A tryptophan on one helix of the target, an HTH arsR-type domain-containing protein, lay among hydrophobic side chains at the site where a nanobody was modelled. The structures and binding effects described here were all predicted rather than measured, and may be mistaken.

Target sequence: MNDDAVFRALADASRRLLLDRLHQHNGQTLVQLCDGLDMTRQAVAKHLAQLEQANLISTQRQGREKRHFLNPVPINEIAERWIGKFERPRLTALSDLKQELERPEGDATR

Starting nanobody: QWQLVESGGGLVQAGGSLRLSCTASGRTVSDIMAGWYRQTAGNEREWVAFIILGTPILYADSVKGRFTISRDNAKNTVYLQMNSLKPEDTAVYYCARLGVPPSTGKGYDYWGQGTPVTVSS

Predicted structure:
């Protein structure tokens, strides 16, 4: 998985705000997403296109309107790997000490 | 470089409450994920709670319903509210955050020094 595209898309505060709004109320149109924002419609549309390119949202046409939906999959995948860092270093540290003292068997499963 | 400062730990009786705070030291970084993990005396490390984009996503089964993670973006601070504390919650609690520095656009992990919590019976 290429995390760089996801991280680049998430680096902008406006794009994170738009994702939060979609999390709270999924299926919004561009006009609805612009409501209450200090941004032009063109700027919001550009951010939404960047989020779609990074696979962080999907779109669906309903009549003449385009509705935007949060896609949590790329974020969940990053989160799962990140959580694993906290568990794996502990297990590696114990395995490293054992190897130093006993002639290691290796930790091929990790 | 980036450091996280945890506070709010200490000694508390079982059934009590504590609120941990985690503030990024130095400059503001745009976090996309933040979480707490804890390490017990046996050097067992386990995650506790995660928050993504301001929304709580995951809690360990052992803390569901008792702990609440939250974020205050204006203060660049992540909180862990711990209620109904049990002796088995005794650990050093560490904050970890995953941010994206605008200059690189790449994910960068930040870890705290830890804040000890002791829950007496």
């Amino acid at each position: 998985m290429n995390d760089d595209a996801v991280f680049r898309a998430l680096a902008d505060a406006s794009r994170r705000l738009l994702l939060d709004r979609l999390h709270q109320h999924n299926g919004q149109t561009l006009v609805q997403l612009c409501d209450g924002l200090d941004m032009t419609r063109q700027a919001v549309a550009k951010h939404l296109a960047q989020l779609e390119q990074a696979n962080l949202i999907s779109t669906q046409r309903q009549g003449r309107e385009k509705r935007h939906f949060l896609n949590p999959v790329p974020i969940n995948e990053i989160a799962e790997r990140w959580i694993g860092k906290f568990e794996r270093p502990r297990l590696t540290a114990l395995s490293d000490l054992k190897q130093e003292l006993e002639r290691p068997e290796g930790d091929a499963t990790r | 470089q980036w450091q996280l400062v945890e506070s709010g730990g200490g000694l508390v009786q079982a059934g009590g409450s504590l609120r941990l705070s985690c503030t990024a030291s130095g400059r503001t970084v745009s976090d996309i994920m933040a979480g707490w993990y804890r390490q017990t005396a046996g050097n067992e490390r386990e995650w506790v709670a995660f928050i993504i984009l301001g929304t709580p996503i995951l809690y360990a089964d052992s803390v569901k319903g008792r702990f609440t993670i939250s974020r205050d973006n204006a203060k660049n601070t992540v909180y862990l509210q711990m209620n109904s504390l049990k002796p088995e919650d005794t650990a050093v609690y560490y904050c970890a955050r995953l941010g994206v520095p605008p200059s690189t656009g790449k994910g960068y992990d930040y870890w705290g020094q830890g804040t000890p919590v002791t829950v007496s019976s």

Numbering runs sequentially along each chain and follows no antibody scheme. At the start, binder Met33, Phe50, Ala96, Leu98 and Asp109 surrounded that tryptophan, target Trp82. CDR1 and CDR3 met target Phe7, while CDR2 reached target Arg16, Leu19 and His23. Each candidate was made by editing the parent sequence, the best binder so far, and its edits were dropped unless noted as kept.

The first candidate was A96I+V100W in CDR3, where Ala96 rested on target Trp82 and Phe86, and Val100 on target Phe7 and Ala11. Adding the pair was predicted to make binding much weaker. No reliable pose emerged. Either larger side chain may have crowded the interface.

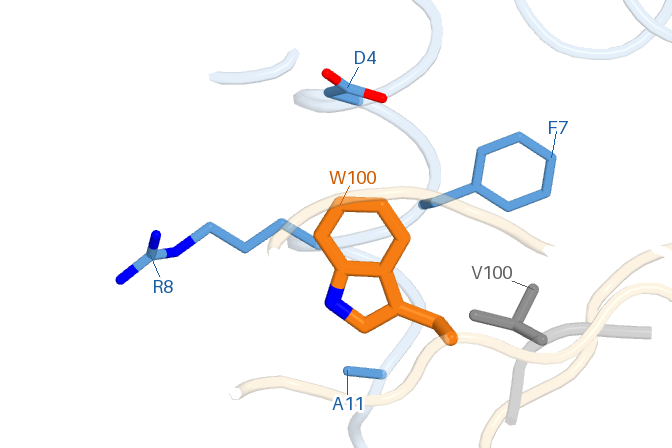
V100W beside target Asp4, Phe7, Arg8 and Ala11, with the old side chain gray, the new one orange and target residues blue. Only one of the repeated predictions is pictured each time, with dashes for its possible hydrogen bonds; the description keeps to bonds found in a majority of the models.

T55S+L98Y changed Thr55, which touched target His23, and Leu98, which lay against target Phe7 and Trp82. Swapped into the parent sequence, these edits severely impaired predicted binding. The nanobody could not be placed with confidence, perhaps because tyrosine was too bulky beside those aromatic rings.

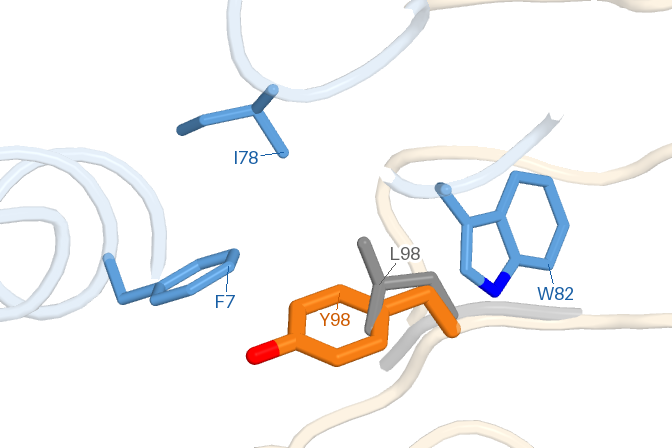
L98Y, laid onto the parent's pose, with target Phe7, Ile78 and Trp82.

A34S+L58R+K106R altered a peripheral residue in each CDR. Ala34 grazed target Trp82, Leu58 target Ile83, and Lys106 target Asp4 and Phe7. Introduced together, the edits were a predicted improvement and were kept. Ser34 had no lasting contact, Arg58 brushed target Glu80 and Ile83, and Arg106 brushed Phe7. Binder Ile52 also reached target Ala79, but these modest changes did not clearly explain the gain.

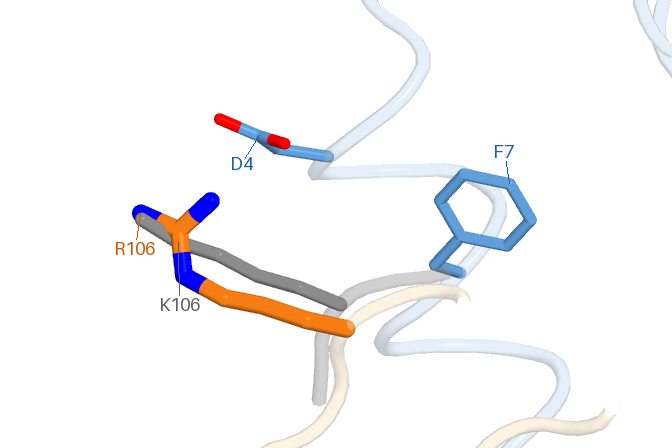
K106R near target Asp4 and Phe7.

L53Y+R58S edited CDR2, where Leu53 contacted target Leu10, Arg16 and Ile75, and Arg58 skimmed target Glu80 and Ile83. Computed affinity fell far below that of the parent sequence. With no dependable pose, neither the added bulk nor the lost charge could be singled out.

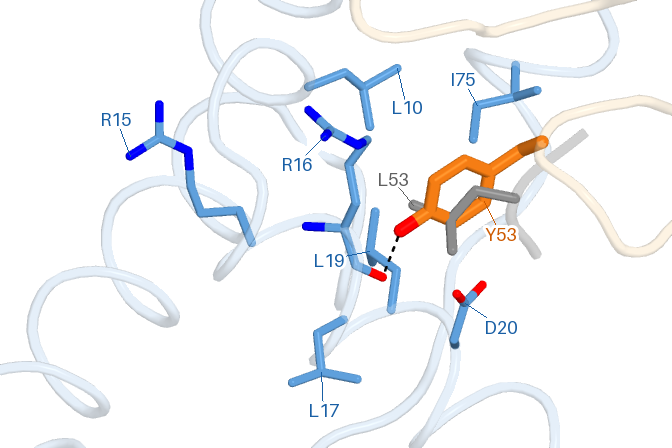
L53Y among target Leu10, Arg16, Leu19, Asp20 and Ile75.

V29Q+V100W replaced Val29, a CDR1 residue without a regular partner, and Val100, which sat on target Phe7 and Ala11. In brief, the prediction was much worse, and no convincing pose was found. Both candidates carrying Trp100 had now fared badly, suggesting that its large ring did not fit, though it was never tried alone.

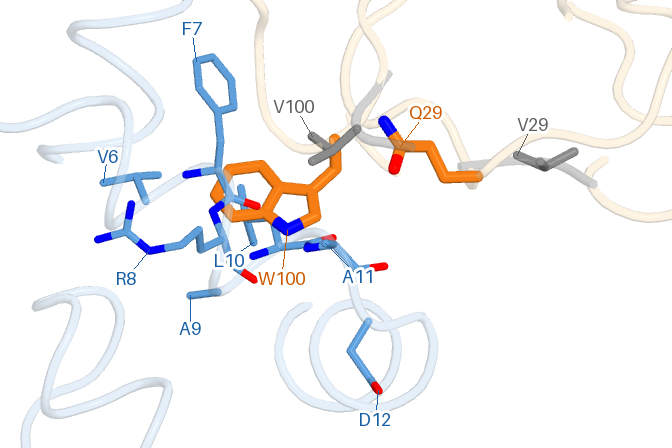
V29Q+V100W, laid onto the parent's pose, near target Phe7, Arg8, Leu10 and Ala11.

F50S+I52Q put polar side chains into CDR2, where Phe50 had covered target Trp82 and Ile83, and Ile52 target Ala79. Adding them was expected to weaken binding greatly. The binding mode became uncertain, plausibly because serine and glutamine were poor partners for this greasy helix face.

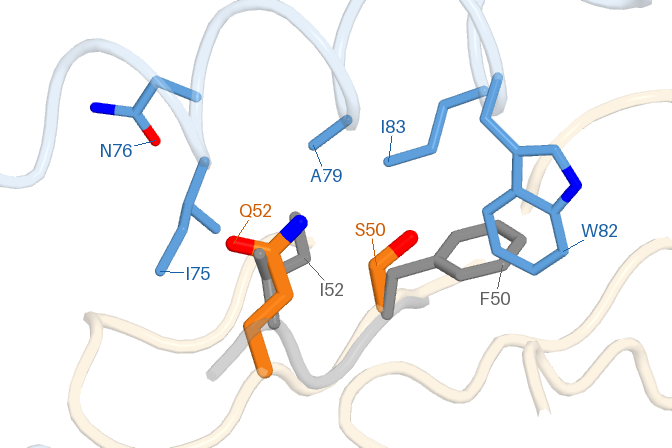
F50S+I52Q, laid onto the parent's pose, with target Ile75, Ala79, Trp82 and Ile83.

S30E+T55Y changed Ser30, which just reached target Arg16, and Thr55, loosely beside target His23, Pro72 and Asn76. In the parent sequence, the swap sharply impaired modelled binding. Yet Glu30 formed a salt bridge with Arg16, and Tyr55 leaned on target Pro72 and Ile75. The contacts did not explain the loss.

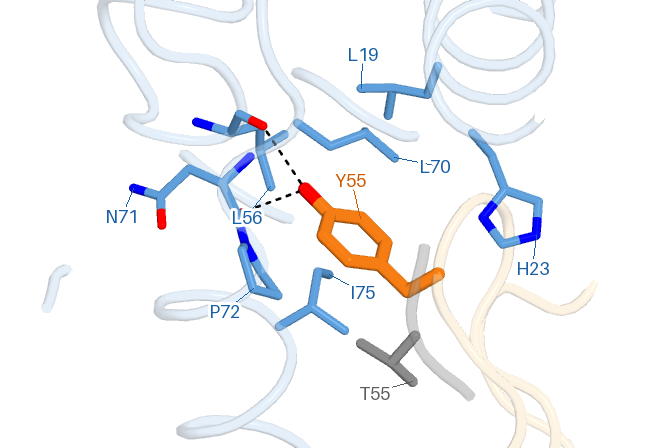
T55Y with target His23, Leu70, Pro72 and Ile75.

F50E+D109Q replaced Phe50, on target Trp82 and Ile83, and Asp109, which touched Trp82 and formed a salt bridge with target Lys85. Introduced into this binder, the pair was a major predicted setback and left no trustworthy pose. Burying a charge and removing an ion pair could each have contributed.

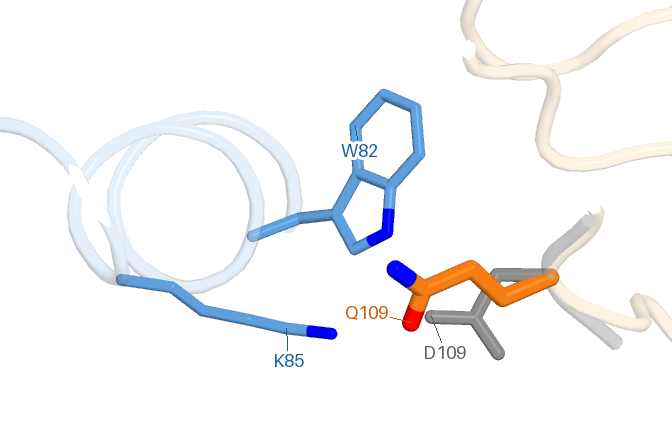
D109Q, laid onto the parent's pose, beside target Trp82 and Lys85.

G54N+L98M edited Gly54, in glancing contact with target Asp20, His23, Leu70 and Pro72, and Leu98, on target Phe7 and Trp82. Predicted affinity decreased relative to the parent sequence. Asn54 only grazed Asp20, and Met98 retained leucine's partners. CDR2 gained packing, but binder Ile32 lost its hold on Phe7. Flexible methionine may have fitted the rings less snugly.

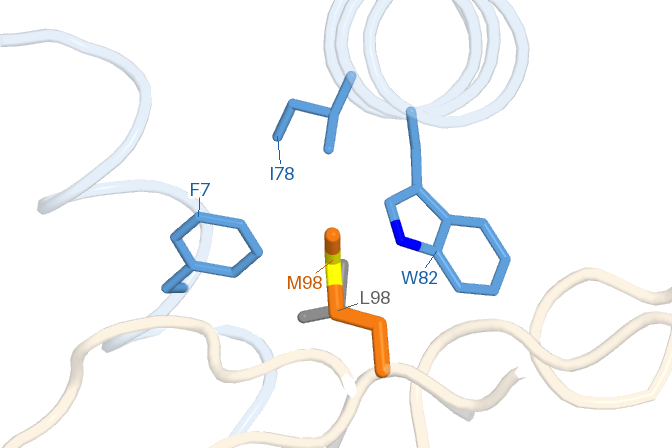
L98M with target Phe7, Ile78 and Trp82.

G54S+P56M changed the same loosely engaged glycine along with Pro56, which hardly reached target His23. In a word, the prediction was better, and both edits were kept. Ser54 hydrogen-bonded to target Asp20 through its backbone and side chain, while Met56 lay on target His23 and Leu70. Binder Thr55 also bonded to Asp20, and binder Ile52 and Leu53 gained packing on target Ile75 and Leu19, respectively. A small hydroxyl suits a carboxylate and methionine offers nonpolar reach, so together they probably seated CDR2 more closely.

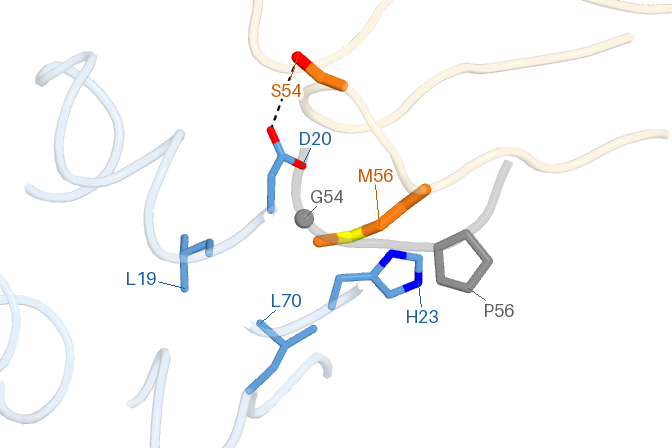
G54S+P56M, with the old binder laid onto the new pose, by target Leu19, Asp20, His23 and Leu70.

F50E+S54R replaced Phe50, now against target Ile83, and Ser54, bonded to target Asp20. Adding these charges was predicted to make binding far weaker. The pose moved, with Glu50 forming a salt bridge to target Arg88 and Arg54 merely brushing target Asp20, His23 and Gln24. Binder Met33 left target Trp82. The new ion pair apparently could not repay the lost packing and hydrogen bonds.

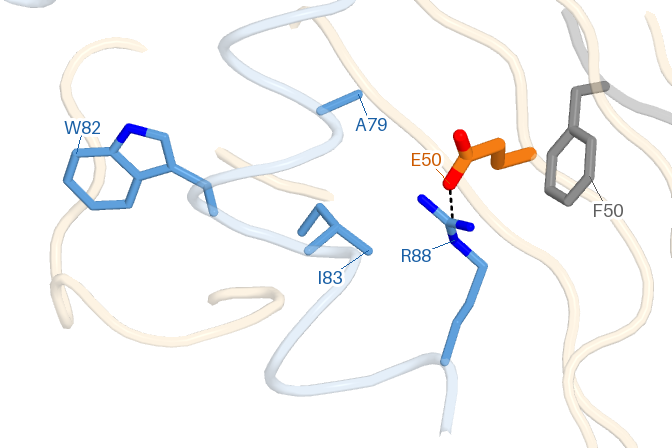
F50E with target Ala79, Trp82, Ile83 and Arg88.

M33Y+G105N+D109L spanned CDR1 and CDR3. Met33 nestled against target Ile78, Ala79 and Trp82, Gly105 skimmed the helix around target Phe7, and Asp109 engaged target Trp82 and Lys85. Swapped in, the edits badly impaired computed binding. In a displaced pose, Tyr33 met target Ile83, Asn105 touched target Asp4 and hydrogen-bonded to target Arg8, and Leu109 scarcely reached Trp82. Losing the salt bridge and the enclosure of Trp82 probably outweighed those gains.

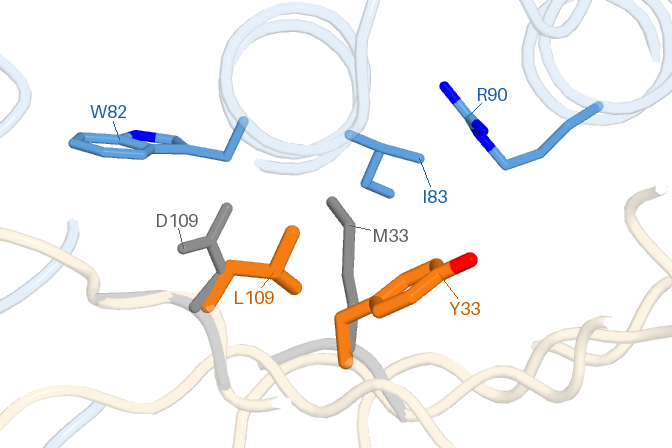
M33Y+D109L, with the old binder laid onto the new pose, by target Trp82, Ile83 and Arg90.

S54R+R58S+G107L changed Ser54 and Arg58, hydrogen-bonded to target Asp20 and Asn76 respectively, and Gly107, which grazed target Phe7. Their introduction was a large setback for predicted binding. Arg54 held Asp20 only through its backbone, and Ser58 lay by target Ala93 and Leu97 in a shifted pose. Leu107 met Phe7 while binder Leu98 lost it, so the leucines may have competed for that ring.

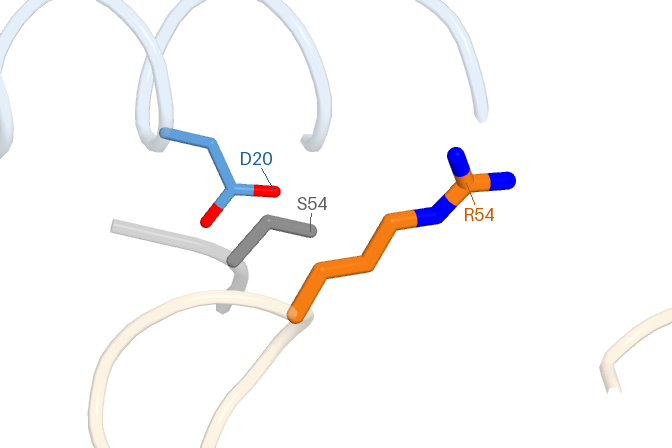
S54R beside target Asp20.

S30A+G107A placed alanines where Ser30 had lightly touched target Arg16 and Gly107 target Phe7. Modelled affinity increased relative to the parent sequence, and the pair was kept. Ala30 settled on target Ala11, and Ala107 on Phe7. Binder Tyr37 gained hydrogen bonds to the backbone of target Trp82 and Ile83, although some packing was lost elsewhere. The methyl groups probably filled small nonpolar gaps, but their separate effects were unknown.

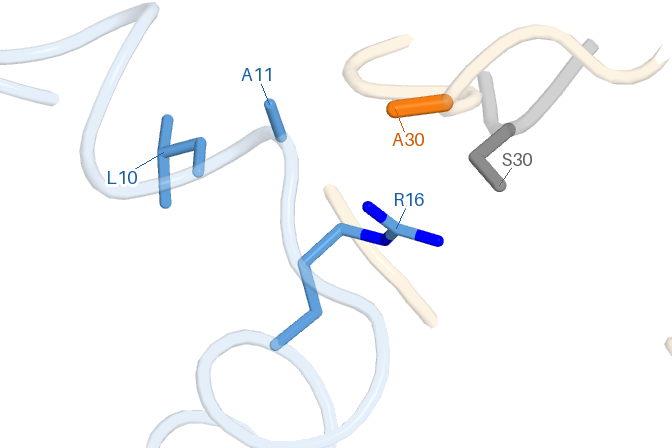
S30A with target Leu10, Ala11 and Arg16.

V29I+M33F+M56F edited the unengaged Val29, Met33 on target Ala79, Trp82 and Ile83, and Met56 on target His23, Leu70 and Ile75. Put briefly, the computed result was far worse. Ile29 stayed unengaged and Phe56 retained methionine's partners, but Phe33 rested on target Ile78 and Trp82, and binder Tyr37 lost its grip on Ile83. A rigid ring at position 33 may have disturbed the fit along that helix.

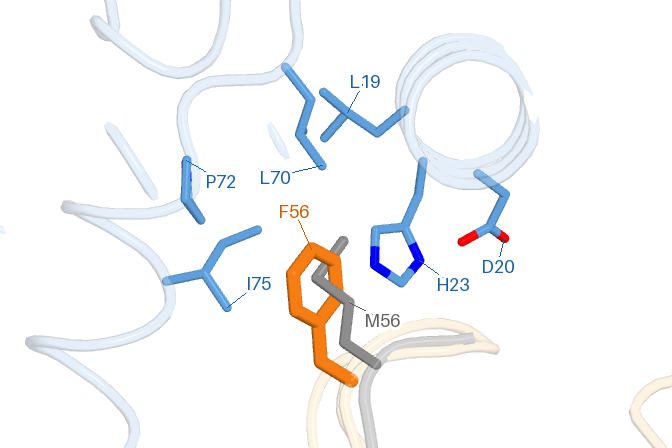
M56F among target His23, Leu70, Pro72 and Ile75.

L53Y+T55Q+L98V replaced Leu53 on target Arg16 and Leu19, Thr55 bonded to target Asp20 and His23, and Leu98 on target Phe7 and Trp82. Adding these edits was expected to loosen binding considerably. Those partners remained, but Gln55 lacked threonine's backbone bond to Asp20, the nanobody shifted, and binder Met33 came off target Ala79 and Ile83. The altered shapes may have preserved local contacts at the expense of the wider fit.

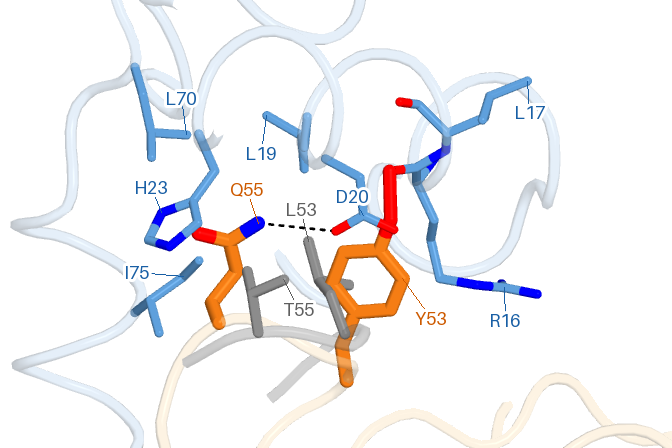
L53Y+T55Q with target Arg16, Leu19, Asp20, His23 and Ile75.

S54G+M56L changed Ser54, the partner of target Asp20, and Met56, which spanned target His23, Leu70 and Ile75. Swapped into the parent sequence, the pair impaired predicted binding. Gly54 made no persistent contact, and Leu56 reached only His23. This suggested that the hydroxyl, methionine's length, or both had been useful.

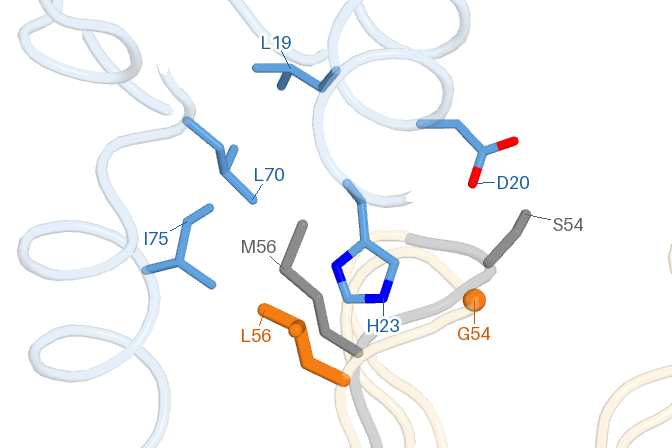
S54G+M56L near target Asp20, His23, Leu70 and Ile75.

M33F+L98A edited Met33, against target Ala79, Trp82 and Ile83, and Leu98, against target Phe7 and Trp82. In this binder, the combination was a severe predicted setback. Phe33 retained only Ala79 and Ala98 only Trp82, while binder Tyr37 lost its hydrogen bonds to the target backbone. Alanine was probably too short to bridge the rings, and phenylalanine again seemed an awkward substitute for methionine.

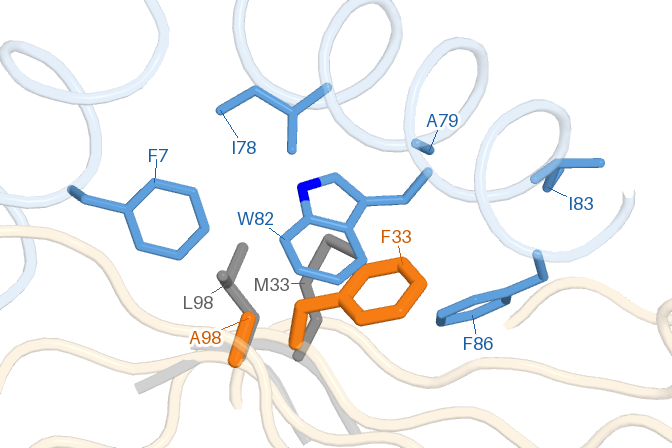
M33F+L98A with target Phe7, Ala79, Trp82 and Ile83.

The best design overall carried S30A+A34S+G54S+P56M+L58R+K106R+G107A. It was predicted to bind far better than the starting nanobody, and its interface was modelled with confidence.

Final nanobody: QWQLVESGGGLVQAGGSLRLSCTASGRTVADIMSGWYRQTAGNEREWVAFIILSTMIRYADSVKGRFTISRDNAKNTVYLQMNSLKPEDTAVYYCARLGVPPSTGRAYDYWGQGTPVTVSS

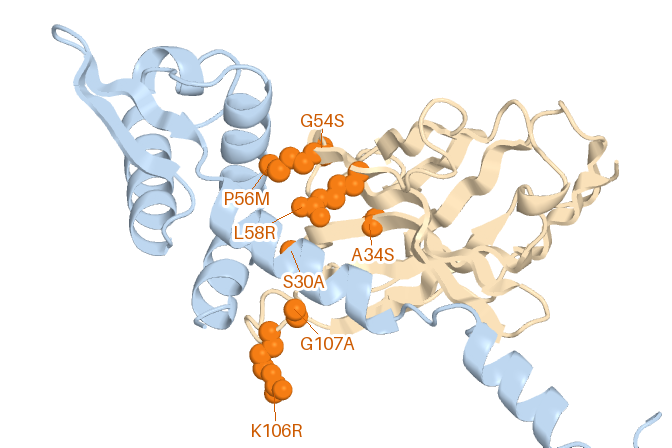
The whole final complex, with the target pale blue, the binder pale orange and side chains that differ from the start as orange spheres.

The predictions favored a hydrophobic core around target Phe7, Trp82 and Ile83, built from the binder's flexible Met33, aromatic Phe50, small Ala96 and aliphatic Leu98 and Val100. Binder Asp109 supplied an acid for target Lys85, and the unedited framework residues Tyr37, Asn43, Glu44, Arg45 and Trp47 held the target stretch from Trp82 to Arg90. In CDR2, the predictions favored small hydroxyl side chains at 54 and 55 for target Asp20, flanked by leucine at 53 and a long, flexible nonpolar residue at 56, with arginine at 58 for target Asn76. Alanines suited binder positions 30 and 107.

Because edits always came in groups, each preference remained an inference. The predictions disfavored candidates with new aromatic rings at binder positions 33, 53, 55, 98 or 100, a polar residue at 50, arginine at 54, or no acid at 109, even when they gained a salt bridge or hydrogen bond in exchange.